The target is large ribosomal subunit protein bL21, from bacteria: MYAIVKTGGKQFKVAPGDQIAVEKLFEQPGETVLLTEVVLISDETGTKVGTPFVAGASVKAKVVEHGKARKIVVFKYKSKKNYHKKQGHRQPFTKLQIESIQE

The starting design is a 90-residue minibinder: SLRGIAREARRLIRKLQRASLGEQPGVLEEIKRLIRRFIRILRRSTAPDAEYKIVQLQRLLELILGVEGDPYVVEIGTDVLRAIIKMAQQ

Computed backbone of the complex, before any changes:
Amino acid sequence: MYAIVKTGGKQFKVAPGDQIAVEKLFEQPGETVLLTEVVLISDETGTKVGTPFVAGASVKAKVVEHGKARKIVVFKYKSKKNYHKKQGHRQPFTKLQIESIQE
Amino acid sequence: SLRGIAREARRLIRKLQRASLGEQPGVLEEIKRLIRRFIRILRRSTAPDAEYKIVQLQRLLELILGVEGDPYVVEIGTDVLRAIIKMAQQ
């Protein structure tokens, strides 16, 4: 069983037990998030497709942490001026622990 | 024809399941073309559920556009094609 959810303009395939990194959310670590933009659910009985989203469906997740991903293109270059400018390209994210797919 | 949509979808399931990583982008292009063809057929249809199916197919097209390079592309693509077969048989 899995679902395809949209969050932060991106699509994620999720199943219970997975961890995913999404665009930063407001919820703090330990809080529960419901992802309601469920595009598709697949299980042993078949596939449900959203119109535009699967009605009544949500994905329950818990916030694990917030962070910033580093884009490291020139870390081998030892110029401090160039290194400092490139550190400004960090991408905020929220790591979620997927707990369940609710229909 | 809708029988033609279902036949092609079944062919693409087999092709996707046998595809190497390098072949997968080509199969995904065929799936996108099949979805667009189905939408075109439905837009000429007077069936009462045509618009509902068009909305579903547009979501599937968006999904397929986003799965290239995904480690689950075969599983997701197969489920998309099975949903297409079901829509074409209704």
């Amino acid at each position: 069983m899995y679902a395809i959810v949209k969050t932060g303009g991106k699509q994620f395939k999720v199943a219970p037990g997975d961890q995913i990194a999404v665009e930063k959310l407001f919820e703090q670590p330990g809080e529960t998030v419901l992802l309601t933009e469920v595009v598709l659910i697949s299980d042993e009985t078949g596939t449900k497709v959203g119109t535009p989203f699967v009605a009544g469906a949500s994905v329950k997740a818990k916030v694990v942490e917030h962070g910033k991903a580093r884009k490291i293109v020139v870390f081998k270059y030892k110029s401090k001026k160039n290194y400092h400018k490139k550190q400004g390209h960090r991408q905020p994210f929220t790591k979620l622990q997927i707990e369940s797919i609710q229909e | 024809s809708l029988r033609g949509i279902a036949r092609e979808a079944r062919r693409l399931i087999r092709k996707l399941q046998r595809a190497s990583l390098g072949e997968q982008p080509g199969v995904l292009e065929e799936i996108k073309r099949l979805i667009r063809r189905f939408i075109r057929i439905l837009r000429r249809s007077t069936a009462p559920d045509a618009e509902y199916k068009i909305v579903q197919l547009q979501r599937l097209l968006e999904l397929i556009l986003g799965v290239e390079g995904d480690p689950y592309v075969v599983e997701i693509g197969t489920d998309v094609l099975r949903a297409i077969i079901k829509m074409a048989q209704q």

The site consists of target strand residues Y2, I4, K6, Q11, K13, V39, L40, S42, T47 and V49, with G50, T51 and P52 in a loop. The binder faces it with helices 3 and 4 and the loop residue Y72. All structures here, and all gains, losses and ties, are computed estimates rather than measurements.

## Design 1: D79I

Is the D79I variant predicted to bind better than the starting design? No, far worse. On binder helix 4, D79 hydrogen-bonds to target Y2 and S42 and rests against Y2. Isoleucine's side chain cannot form those bonds, which may be why the variant finds no reliable placement.

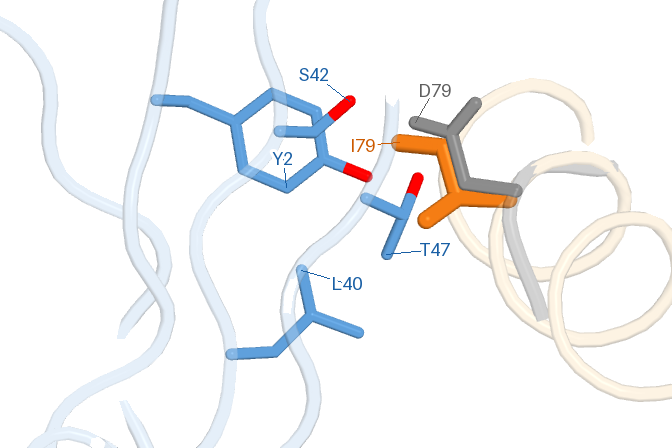
D79I laid onto the earlier pose, with the old side chain gray, the new one orange, and target Y2, L40, S42 and T47 blue. Here and below, any dashes link polar atoms that lie close in one sampled model; the text goes by what most predictions agree on, which may be fewer bonds.

## Design 2: D79N

Is D79N a gain, a loss or neutral for predicted binding? A large loss, with no dependable bound arrangement. Asparagine keeps aspartate's size but drops the charge and swaps an acceptor oxygen for a donor group. This suggests that the hydroxyls of target Y2 and S42 prefer a carboxylate.

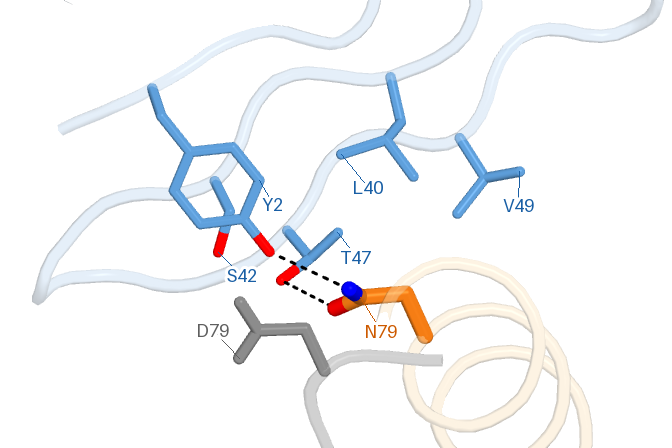
D79N beside target Y2, L40 and S42.

## Design 3: E62W

Does E62W strengthen predicted binding? No, it weakens it greatly. On binder helix 3, E62 forms a salt bridge with target K6. Tryptophan removes the charge and adds bulk, and either could explain why the binder's position becomes uncertain.

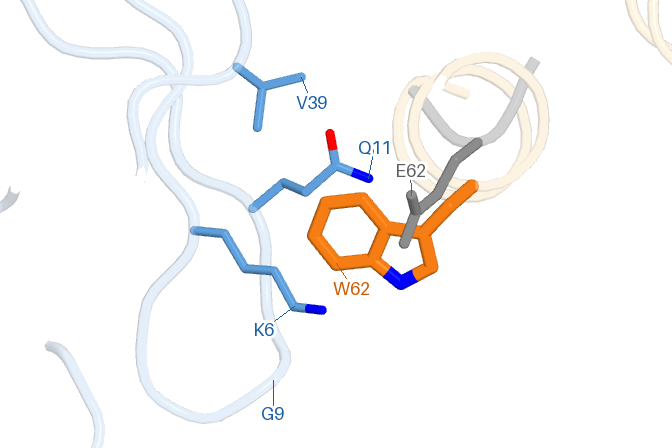
E62W beside target K6, Q11 and V39.

## Design 4: D79Y

In what direction, if any, does D79Y move predicted binding? Sharply downward, leaving no convincing complex. Tyrosine can hydrogen-bond, but its neutral hydroxyl at the end of a large ring is probably a poor substitute for the compact carboxylate that meets target Y2 and S42.

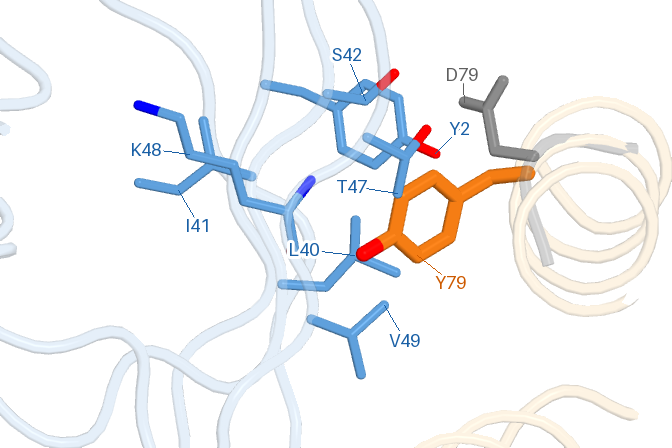
D79Y laid onto the earlier pose, near target Y2, L40, S42 and V49.

## Design 5: Y52R

Is Y52R tolerated without loss of predicted affinity? Yes, and it brings a large improvement. On helix 3, arginine lies against target T51, just as tyrosine does. Elsewhere, binder V55 gains contact with target P52, while binder I76 loses target I4. The flexible arginine may let the helix settle differently, though these contacts hardly explain so large a gain. Y52R is carried forward as the best design so far.

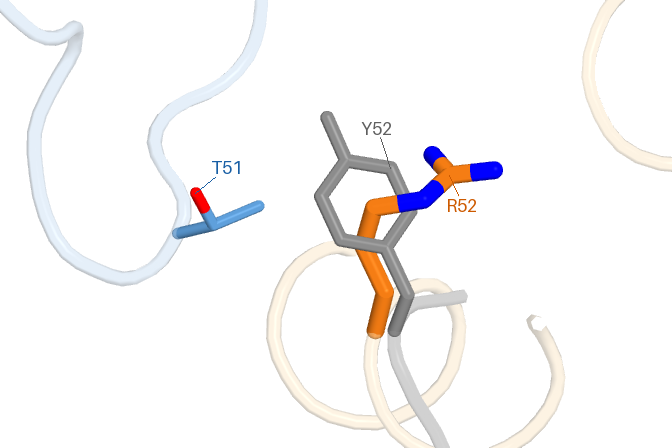
Y52R beside target T51.

## Design 6: D79I with R52

With R52 in place, is the D79I variant predicted to be the better binder? No, it is again far worse and cannot be placed reliably. D79 still bonds to target Y2 and S42 in the best design so far, and R52 apparently cannot compensate for removing it.

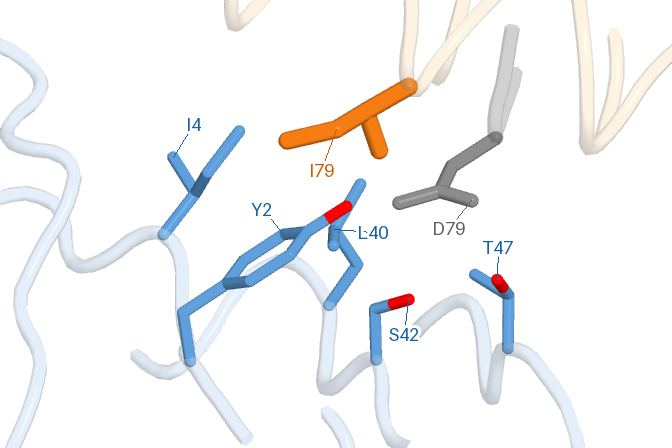
D79I beside target Y2, I4, L40 and S42.

## Design 7: E75D

Does E75D count as a gain, a loss or neutral for modelled binding? A heavy loss. On helix 4, E75 leans on target Y2 and forms a salt bridge with target K13. Aspartate keeps the charge but is one carbon shorter, so lost reach may explain why no clear binding mode emerges.

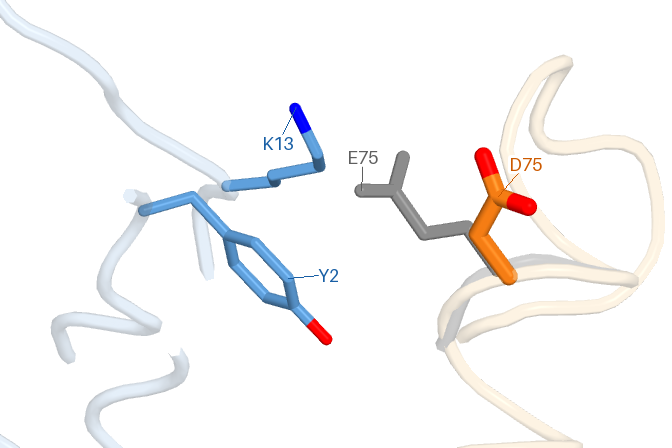
E75D beside target Y2 and K13.

## Design 8: I76L

Is I76L expected to strengthen binding? No, to weaken it severely. I76, on helix 4, touches target K13, whereas the leucine variant has no trustworthy placement. The two side chains are similarly large and hydrophobic, so the position of the branch probably matters.

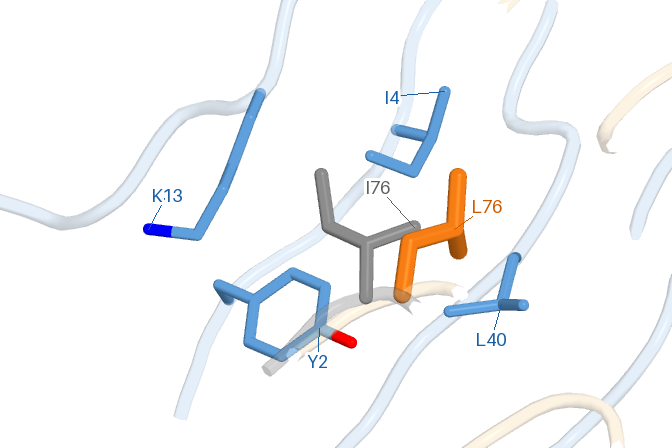
I76L beside target Y2, I4, K13 and L40.

## Design 9: L63I

Which way, if any, does L63I move predicted binding? Upward. On helix 3, leucine contacts target I4. Isoleucine keeps that contact, adds target V39 and L40, and makes a backbone hydrogen bond with target Q11. Binder I76 also picks up target Y2 and I4, and binder R59 no longer sits near the like charge of target K6. Branching closer to the backbone seems to fit this hydrophobic patch better. L63I joins Y52R in the best design so far.

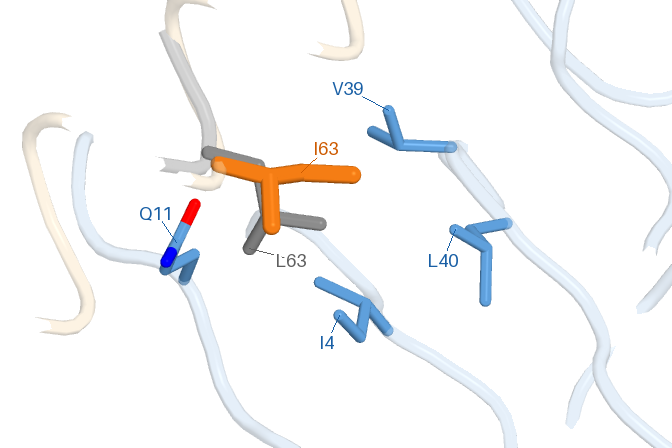
L63I beside target I4, Q11, V39 and L40.

## Design 10: E75F

Can the binder take E75F without losing predicted affinity? No, it loses a great deal. Both side chains rest on target Y2, but with phenylalanine, binder I76 loses target I4. E75 has no salt bridge to target K13 in the best design so far, so a broken bridge is not the explanation. The ring may instead disturb neighboring packing.

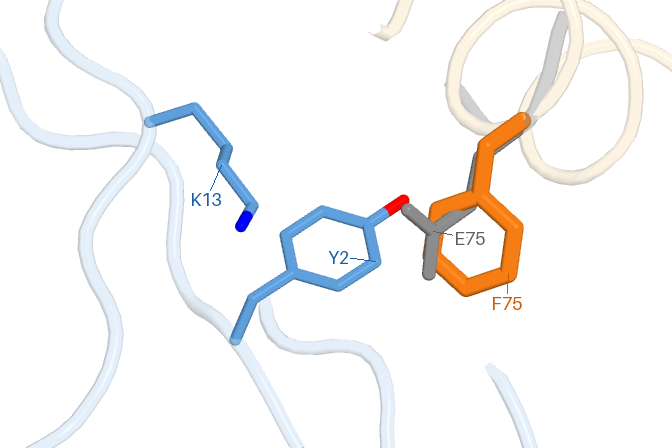
E75F beside target Y2 and K13.

## Design 11: M87Y

Is the M87Y variant predicted to bind better? No, worse. At this helix 4 position, both methionine and tyrosine only graze target V49. However, binder Q56 loses its hydrogen bond to the backbone of that valine, suggesting an indirect cost.

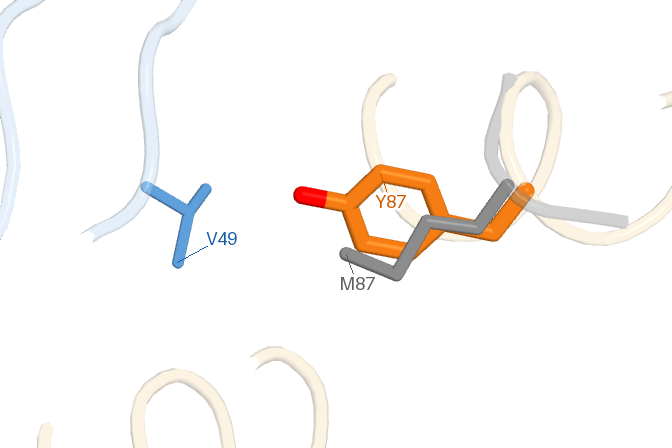
M87Y beside target V49.

## Design 12: I76A

For computed binding, is I76A a gain, a loss or neutral? A large loss, and the docking becomes uncertain. In the best design so far, I76 nestles against target Y2, I4 and K13. Alanine's lone methyl is probably too small to span that surface.

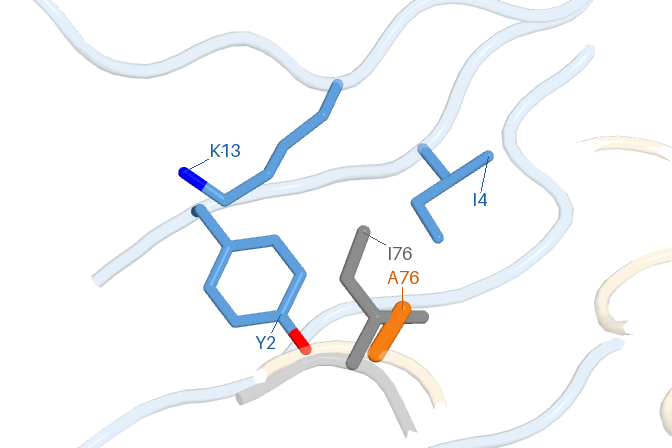
I76A beside target Y2, I4 and K13.

## Design 13: Q56L

Does Q56L strengthen modelled binding? No, it becomes much weaker. On helix 3, Q56 contacts target V49 and T51 and hydrogen-bonds to the V49 backbone. Leucine keeps the packing but loses the bond, and binder I63 loses target I4. The amide likely helps hold the helix in position.

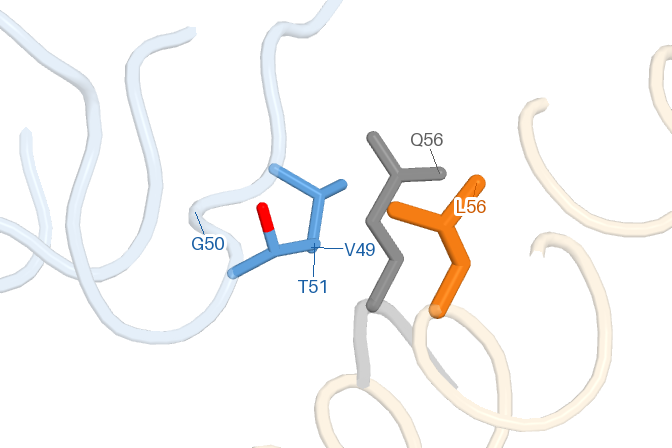
Q56L beside target V49, G50 and T51.

## Design 14: R59V

In what direction, if any, does R59V shift predicted binding? Upward. On helix 3, arginine lies against target P52, while valine engages target V39 and V49 as well. The backbone hydrogen bond with target Q11 passes from binder I63 to binder E62. A compact nonpolar side chain appears to suit these hydrophobic neighbors better than a long charged one. R59V is kept, alongside Y52R and L63I.

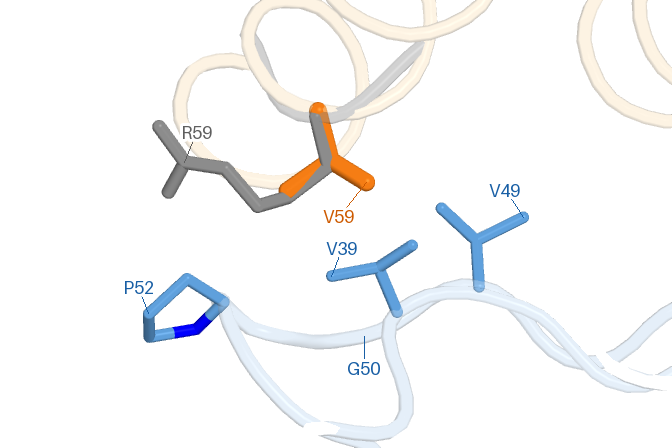
R59V beside target V39, V49 and P52.

## Design 15: L65E

Is L65E tolerated without loss of predicted affinity? Yes, it stays about the same. Neither side chain at this helix 3 position makes lasting contact with the target, which probably explains the indifference. The best design so far keeps L65.

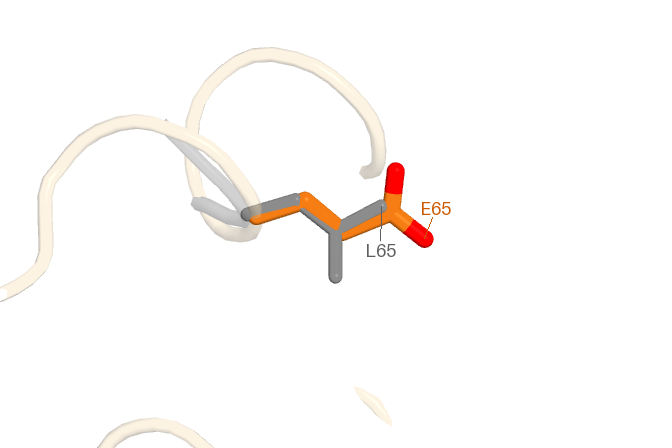
L65E, with no target residue close enough to draw.

## Design 16: I76S

Is the I76S variant predicted to be the better binder? No, worse. Where isoleucine fits against target Y2, I4 and K13, serine only brushes Y2 and K13. Binder E75 regains its salt bridge with target K13, apparently too little to offset the lost packing. The contacts do not explain why serine costs less here than alanine does in design 12.

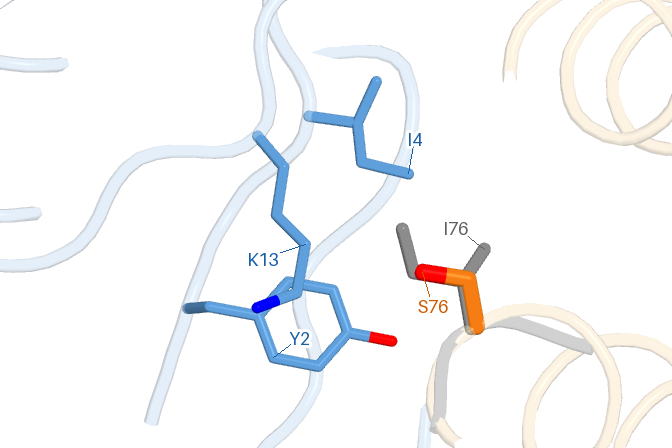
I76S beside target Y2, I4 and K13.

## What this target wants

The best design overall is design 14, which carries Y52R, R59V and L63I and is predicted to bind far better than the start, with a confidently modelled interface: SLRGIAREARRLIRKLQRASLGEQPGVLEEIKRLIRRFIRILRRSTAPDAERKIVQLQVLLEIILGVEGDPYVVEIGTDVLRAIIKMAQQ

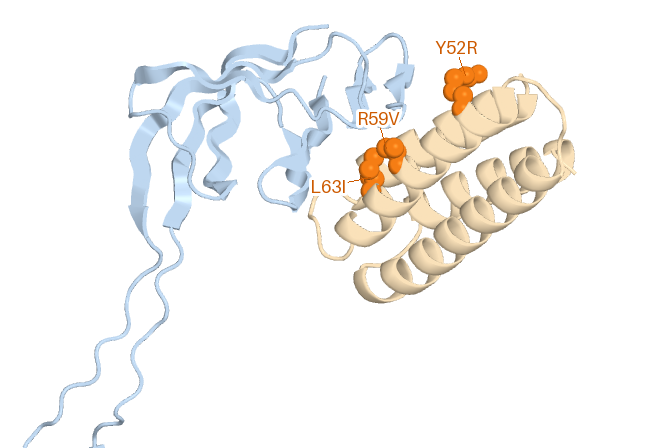
The final complex, with the target pale blue, the binder pale orange, and the side chains that differ from the start as orange spheres.

The predictions favor a hydrophobic center of side chains that branch close to the backbone. Binder V59 covers target V39, V49 and P52, binder I63 covers target I4, V39 and L40, and binder I76 covers target Y2, I4 and K13. Binder V55, L60 and Y72 add packing, though none is varied here. At binder position 52, beside target T51, arginine is strongly favored over tyrosine.

Around that center, the predictions favor polar side chains of particular reach: binder Q56 for the target V49 backbone, E62 for target K6, E75 against target Y2, and D79 for the hydroxyls of target Y2 and S42. They argue against hydrophobic or aromatic replacements for these residues, against shrinking binder I76, and against tyrosine at binder position 87. Even the conservative mutations D79N, E75D and I76L carry large predicted costs, so chemical resemblance alone is a poor guide at this interface.